# Side-chain changes in a minibinder against a bacterial carrier domain

A serine in an Asp-Ser-Leu motif, at the start of a helix, is the landmark of this site on a bacterial carrier domain-containing protein. The binder is an 80-residue miniprotein that meets it with two helices. All structures and binding outcomes here are computed, with none measured at the bench.

Target sequence: MRKLTIEHLNQIIHECMGEPNIVTEDGLDNTFPELGCDSLAILQVEARLTQDFGVPIQELMFQKMTPRLALAYVNDNAANNDYIHMGV

Starting binder: SPAAREAASLAARLTSAVGDVEDQIADDERRLREDGSLSEGDAEAVRRRIERSKQRIPDAIAYNTQRMINIIEKGIRDSQ

Each variant is made from the incumbent, the best design so far, and compared with it. Changes are always in the binder.

## Tyr63 to Phe

Tyr63, on the binder's second helix, lies against the target's Gln44, Arg48 and Gln51. With Phe there, predicted affinity is maintained. The ring keeps only its contact with Arg48, which suggests that the hydroxyl adds little. The starting design remains the incumbent.

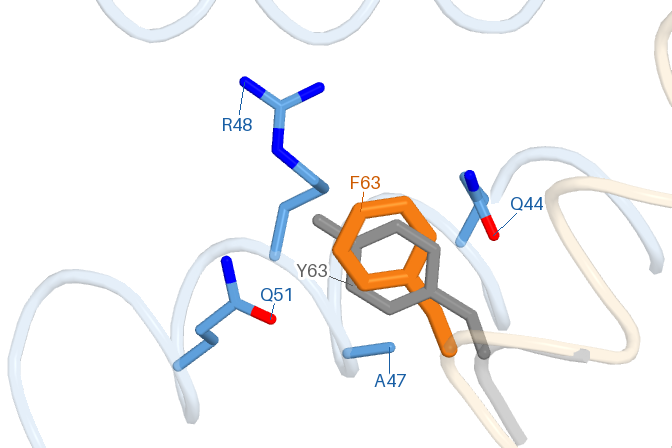
Tyr63 to Phe beside the target's Gln44, Arg48 and Gln51, with the old side chain gray, the new one orange and target residues blue. In every panel, a dashed line is a polar contact in that particular model; the text follows the consensus of the predictions, so the two can differ.

## Arg13 to Lys and Arg67 to Val

Arg13, on the first helix, touches the target's Leu43, and Arg67, on the second, touches Glu46 and Ala47. Both form salt bridges with Glu46. The double variant is predicted to associate far more readily than the incumbent, and both changes carry forward.

Lys13 keeps the old contacts, reaches the target's Ile57 and hydrogen-bonds to the backbone of Ile57 and Leu60. Val67 rests against the target's Gln51, which the binder's Tyr63 leaves. The binder's Glu6 now engages the target's Pro56 and Ile57. Better anchoring of the first helix may explain the gain, but this variant cannot apportion credit between the changes.

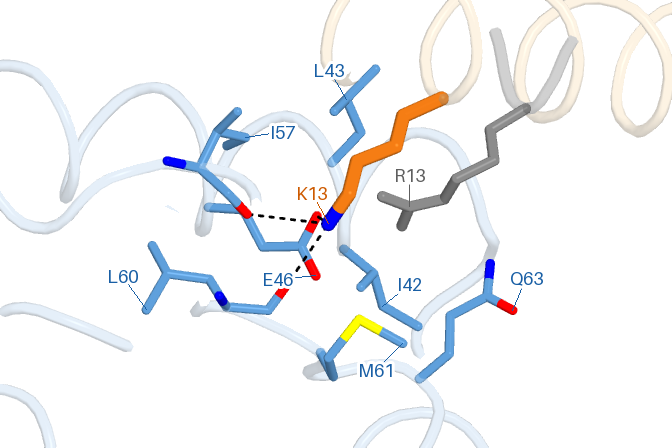
Arg13 to Lys among the target's Leu43, Glu46, Ile57 and Leu60.

## Pro2 to Phe

Pro2, at the start of the first helix, has no lasting contact with the target. The Phe variant shows better predicted binding and becomes the incumbent. Its ring meets the target's Pro56, and the binder's Glu6 gains hydrogen bonds to the backbone and side chain of Gln58, although Lys13 loses its bond to the target's Ile57. Aromatic rings stack well on proline, so Phe2 plausibly steadies this end of the helix.

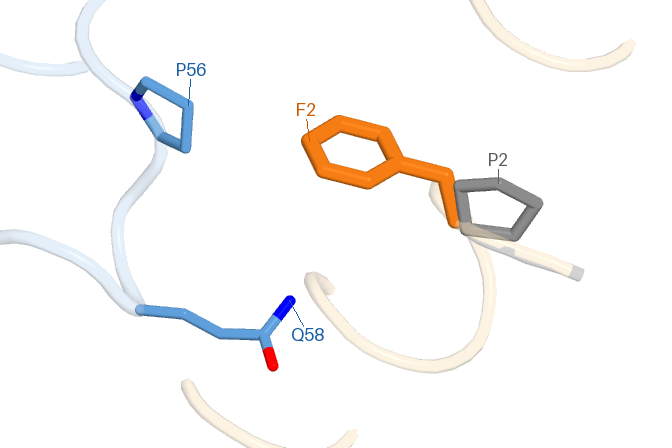
Pro2 to Phe near the target's Pro56 and Gln58.

## Ala60 to Ser

Ala60, on the second helix, sits against the target's Leu40. Serine pushes predicted binding upward and is kept. It only grazes the target's Leu40 and Leu43, but the binder's Arg56 gains contact with Cys16, and its Asn64 with Leu43. The benefit may come from a small reseating of the helix, since the serine's own contacts do not explain it.

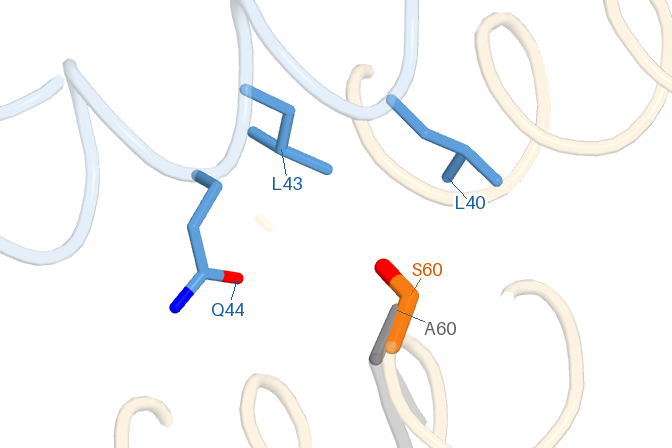
Ala60 to Ser beside the target's Leu40, Leu43 and Gln44.

## Phe2 to Glu and Lys13 to Arg

Phe2 covers the target's Pro56, while Lys13 touches Leu43 and Ile57, pairs with Glu46 and bonds to the Leu60 backbone. This mutant should, by the prediction, bind far less avidly than the incumbent, and it is dropped. Glu2 finds no stable partner, and Arg13 retains only the target's Leu43 and Glu46. The binder's Glu6 and Ser9 also lose interactions with the target's Gln58. The first helix appears to loosen, and either change could be responsible.

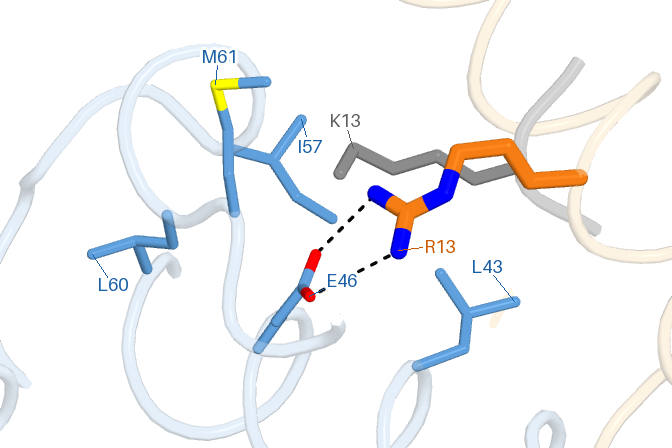
Lys13 to Arg with the target's Leu43, Glu46, Ile57 and Leu60.

## Glu6 to Leu

Glu6, on the first helix, lies along the target's Pro56, Ile57 and Gln58, hydrogen-bonding to the backbone of the last two and to the Gln58 side chain. Leucine is predicted to be strongly affinity-reducing and is rejected. It still touches Pro56 and Ile57 but makes none of the hydrogen bonds. The exposed backbone probably needs an acceptor, which a hydrocarbon cannot supply.

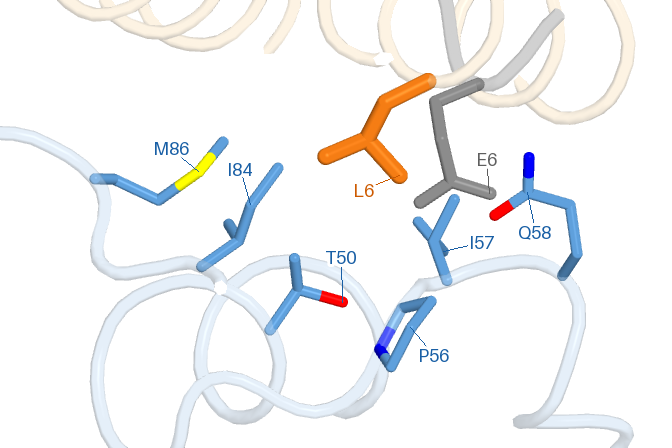
Glu6 to Leu against the target's Pro56, Ile57 and Gln58.

## Asn64 to Ile

Asn64, on the second helix, contacts the target's Leu43. With Ile there, predicted affinity decreases, so Asn stays. Ile64 still touches Leu43, and the binder's Ser60 and Val67 gain contacts with Gln44 and Ala47. However, the binder's Ser9, Ala17 and Arg56 part from the target's Gln58, Leu43 and Cys16, respectively. The nonpolar side chain may shift how both helices sit.

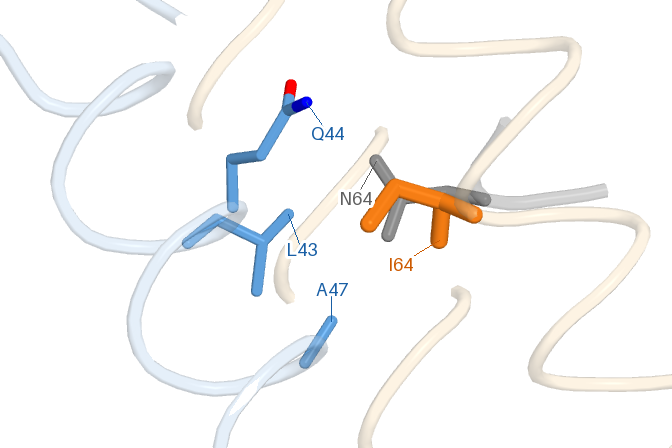
Asn64 to Ile beside the target's Leu43, Gln44 and Ala47.

## Lys13 to Arg

Here Lys13, which links the target's Leu43 and Glu46 with Ile57 and the Leu60 backbone, changes alone. The variant is predicted to associate less readily than the incumbent and is set aside. Arg13 keeps the salt bridge but loses Ile57 and Leu60, and the binder's Glu6 loses its hydrogen bonds to Gln58. Lysine's compact ammonium group probably fits where a broad guanidinium does not. The loss is smaller than when Phe2 to Glu accompanies it, suggesting that Glu2 carries its own cost.

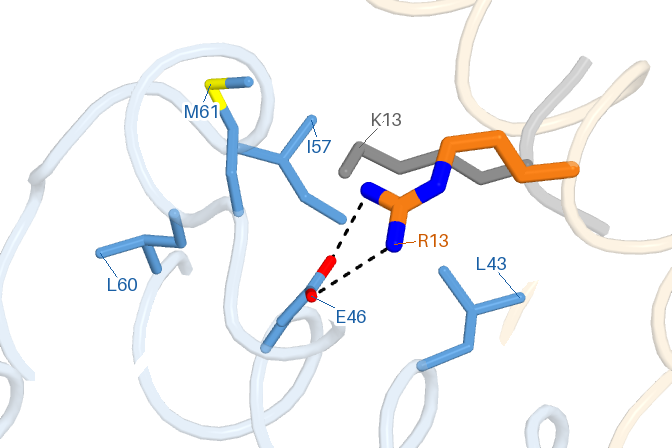
Lys13 to Arg amid the target's Leu43, Glu46, Ile57 and Leu60.

## Glu6 to Arg

This change reverses the charge of the side chain that hydrogen-bonds to the target's Ile57 and Gln58. The Arg variant shows far poorer predicted binding and is discarded. Arg6 instead forms a salt bridge with the target's Glu59, while the binder's Phe2, Ser9 and Leu10 lose Pro56, Gln58 and Ile57, respectively. Like leucine, arginine cannot replace the carboxylate as an acceptor, and the new ion pair seems to draw the helix out of place.

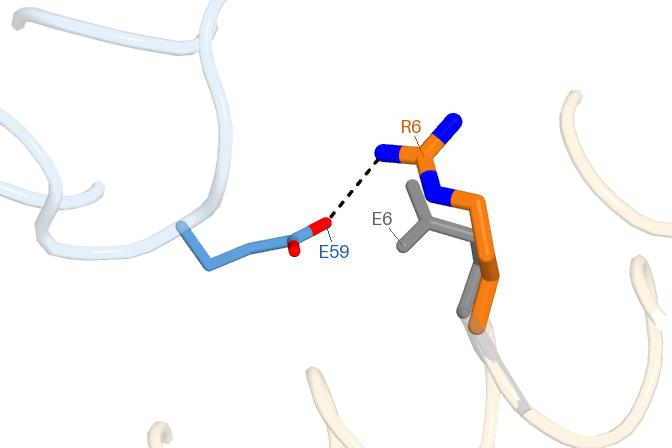
Glu6 to Arg near the target's Glu59, with the old binder laid onto the new pose.

## Val21 to Leu and Arg52 to Ala

Val21, on the first helix, touches the target's Leu40, and Arg52, on the second, just brushes Met17. Together the changes move predicted binding neither up nor down, and neither is kept. Leu21 only skims the target's Asp38 and Leu40, Ala52 has no consistent contact, and the binder's Asn64 loses Leu43. Both positions look peripheral, though opposing effects could cancel.

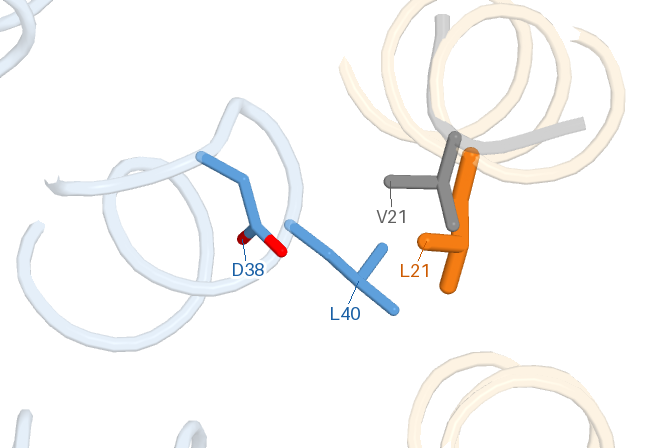
Val21 to Leu beside the target's Asp38 and Leu40.

## Leu14 to Phe and Tyr63 to Gln

Leu14, on the first helix, meets the target's Leu43, and Tyr63 lies across Gln44 and Arg48. This mutant is expected to bind far less avidly than the incumbent and goes no further. Phe14 still touches Leu43, while the binder's Gln63 hydrogen-bonds to Gln44 but gives up Arg48. Contacts with the target's Cys16, Ile57 and Gln58 are lost too. Crowding at position 14, removal of the ring at 63, or both could be the cause.

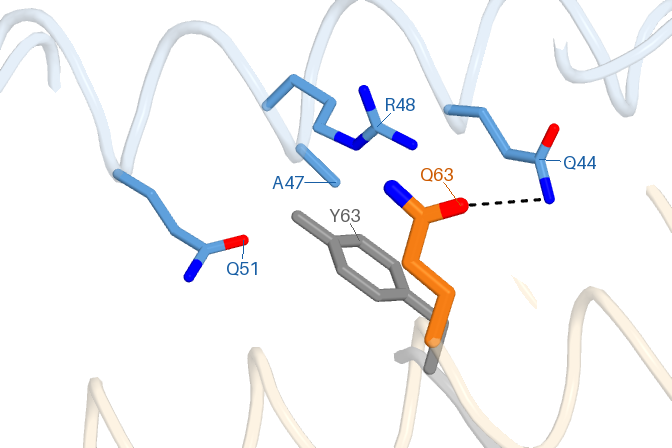
Tyr63 to Gln with the target's Gln44, Ala47, Arg48 and Gln51.

## Asn70 to Ala

Asn70, late in the second helix, hydrogen-bonds to the target's Gln51. Alanine is affinity-neutral in the prediction, and the incumbent stands. Ala70 trades that bond for contact with the target's Met86. A hydrogen bond at the rim competes with water and may be worth little.

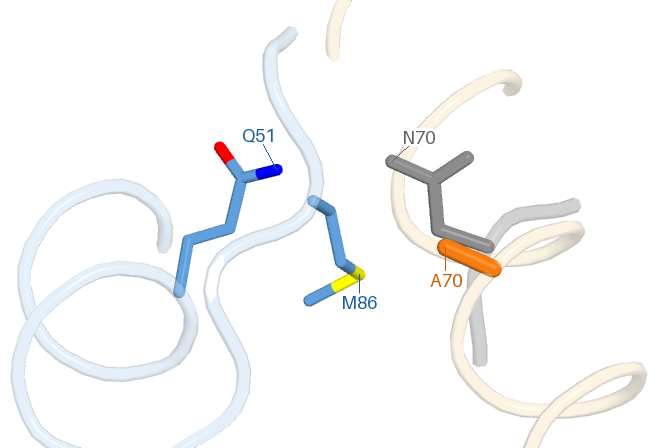
Asn70 to Ala near the target's Gln51 and Met86.

## Val18 to Met

Val18, on the first helix, makes only glancing contact with the target's Leu40. With Met there, predicted affinity holds steady, so Val stays. Met18 is just as marginal against Leu40, and its extra length apparently finds nothing to fill.

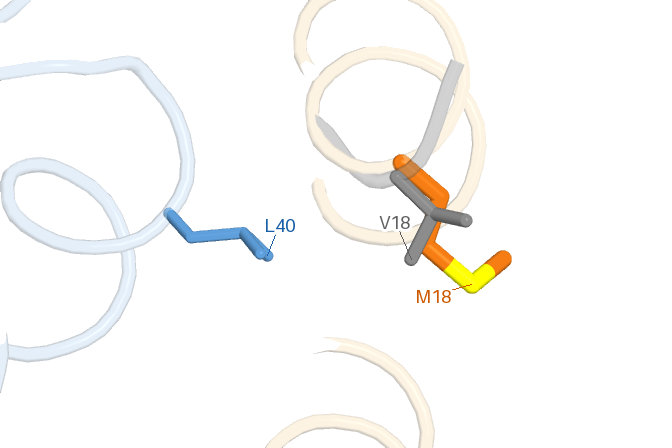
Val18 to Met near the target's Leu40.

## Asn64 to Leu

Asn64, resting on the target's Leu43, is replaced by a side chain of similar shape. The variant is predicted to associate less readily than the incumbent and is not retained. Leu64 touches the target's Leu43 and Gln44, but the binder's Ala17 loses Leu43 and its Arg56 loses packing against Cys16 and Leu40. Isoleucine causes overlapping losses, so the cost probably comes from nonpolar bulk here, whatever its branching.

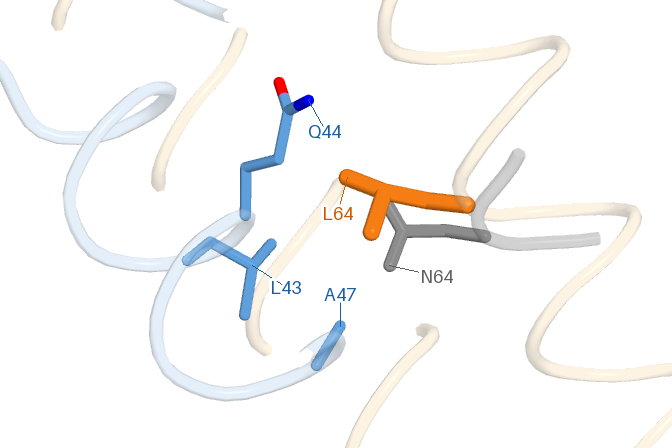
Asn64 to Leu beside the target's Leu43, Gln44 and Ala47.

## Tyr63 to Ala

This change removes the ring that lies on the target's Gln44 and Arg48. The Ala variant shows far poorer predicted binding, and Tyr stays. Ala63 scarcely reaches Gln44, and the binder's Leu10, Ala17 and Arg56 lose contact with the target's Ile57, Leu43 and Leu40, respectively. Since Phe is tolerated, the ring against Arg48 is probably what matters, a reading that also fits the variant with Gln here.

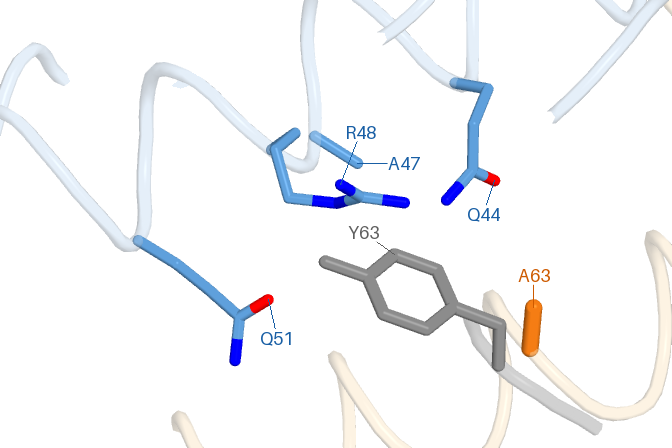
Tyr63 to Ala facing the target's Gln44, Arg48 and Gln51.

## Leu10 to Lys and Tyr63 to Ala

Leu10, on the first helix, touches the target's Ile57, and Tyr63 covers Gln44 and Arg48. The pair pushes predicted binding sharply downward and is rejected. Lys10 leaves Ile57 for a salt bridge with the target's Glu46, Ala63 hardly reaches Gln44, and the binder's Phe2 and Glu6 both lose Pro56. Tyr63 to Ala causes a large predicted loss by itself, so the effect of Lys10 is unresolved.

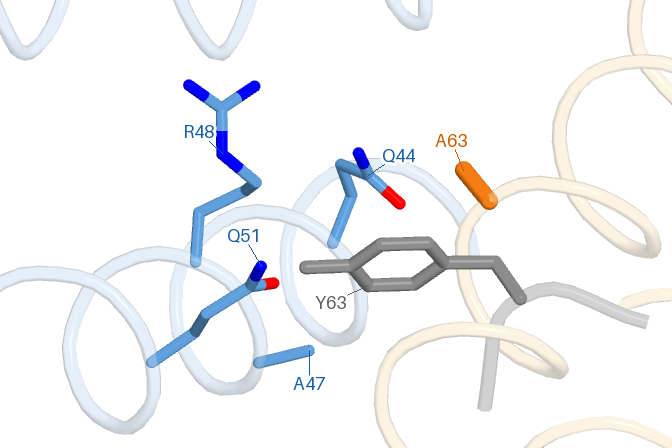
Tyr63 to Ala with the target's Gln44, Ala47, Arg48 and Gln51.

## Glu6 to Asp

This change shortens the side chain that bonds to the target's Ile57 and Gln58. The mutant should, as modelled, bind about as well as the incumbent, which stays. Asp6 preserves the hydrogen bonds and the contacts with Pro56 and Ile57, while the binder's Phe2 gains contact with Gln58. Set beside Leu and Arg, this suggests that the carboxylate matters more than chain length.

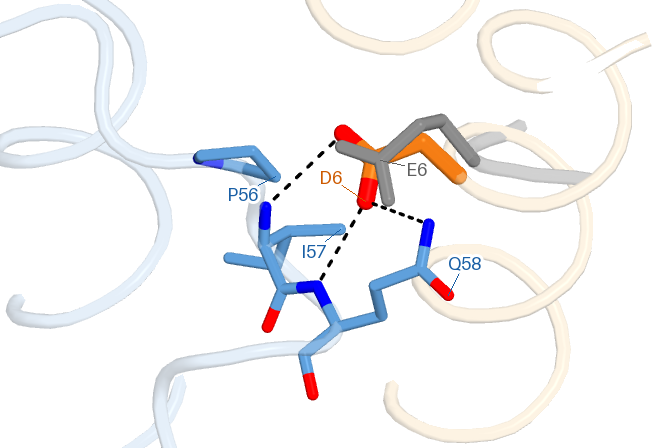
Glu6 to Asp against the target's Pro56, Ile57 and Gln58.

## Gln24 to Met

Gln24, on the first helix, has no persistent contact with the target. Methionine is predicted to be affinity-neutral and is not adopted. It reaches the target's Asp38, but a nonpolar chain probably gains little from a charged neighbor.

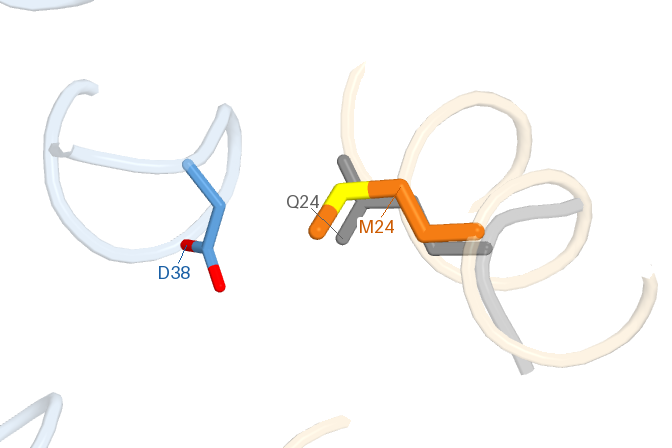
Gln24 to Met near the target's Asp38.

## The resulting design

The best design carries Pro2 to Phe, Arg13 to Lys, Ala60 to Ser and Arg67 to Val. It is predicted to bind far better than the starting design, with a confidently modelled interface.

Final sequence: SFAAREAASLAAKLTSAVGDVEDQIADDERRLREDGSLSEGDAEAVRRRIERSKQRIPDSIAYNTQVMINIIEKGIRDSQ

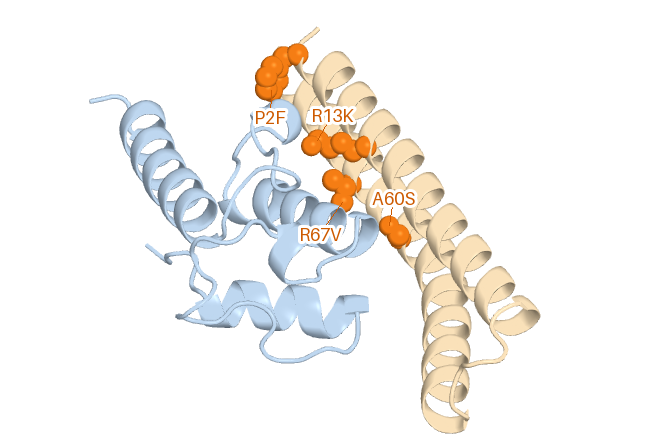
The whole final complex, with the target pale blue, the binder pale orange and side chains that differ from the start as orange spheres.

## What this target wants

The predictions favor a first helix anchored on the target's stretch from Pro56 to Leu60. That calls for Phe at binder position 2 against Pro56, Glu or Asp at 6 to accept hydrogen bonds from Ile57 and Gln58, and Lys at 13 to join Glu46 with the Leu60 backbone.

On the second helix, they favor an aromatic ring at 63 against the target's Arg48, Ser over Ala at 60, and Asn at 64. Val67 belongs to the best design but is never tested alone. The binder's Leu14, Ala17 and Val21 cover the target's Leu40 and Leu43, its Asp20 bonds to the motif's Ser39, and its Arg56 pairs with Asp38, though the separate worth of these contacts is untested.

The predictions disfavor Leu or Arg at binder position 6, Arg at 13, loss of the ring at 63, and Ile or Leu at 64. The changes tried at 18, 21, 24, 52 and 70 leave predicted binding about level, and a new contact is poor compensation when it displaces one of the anchors.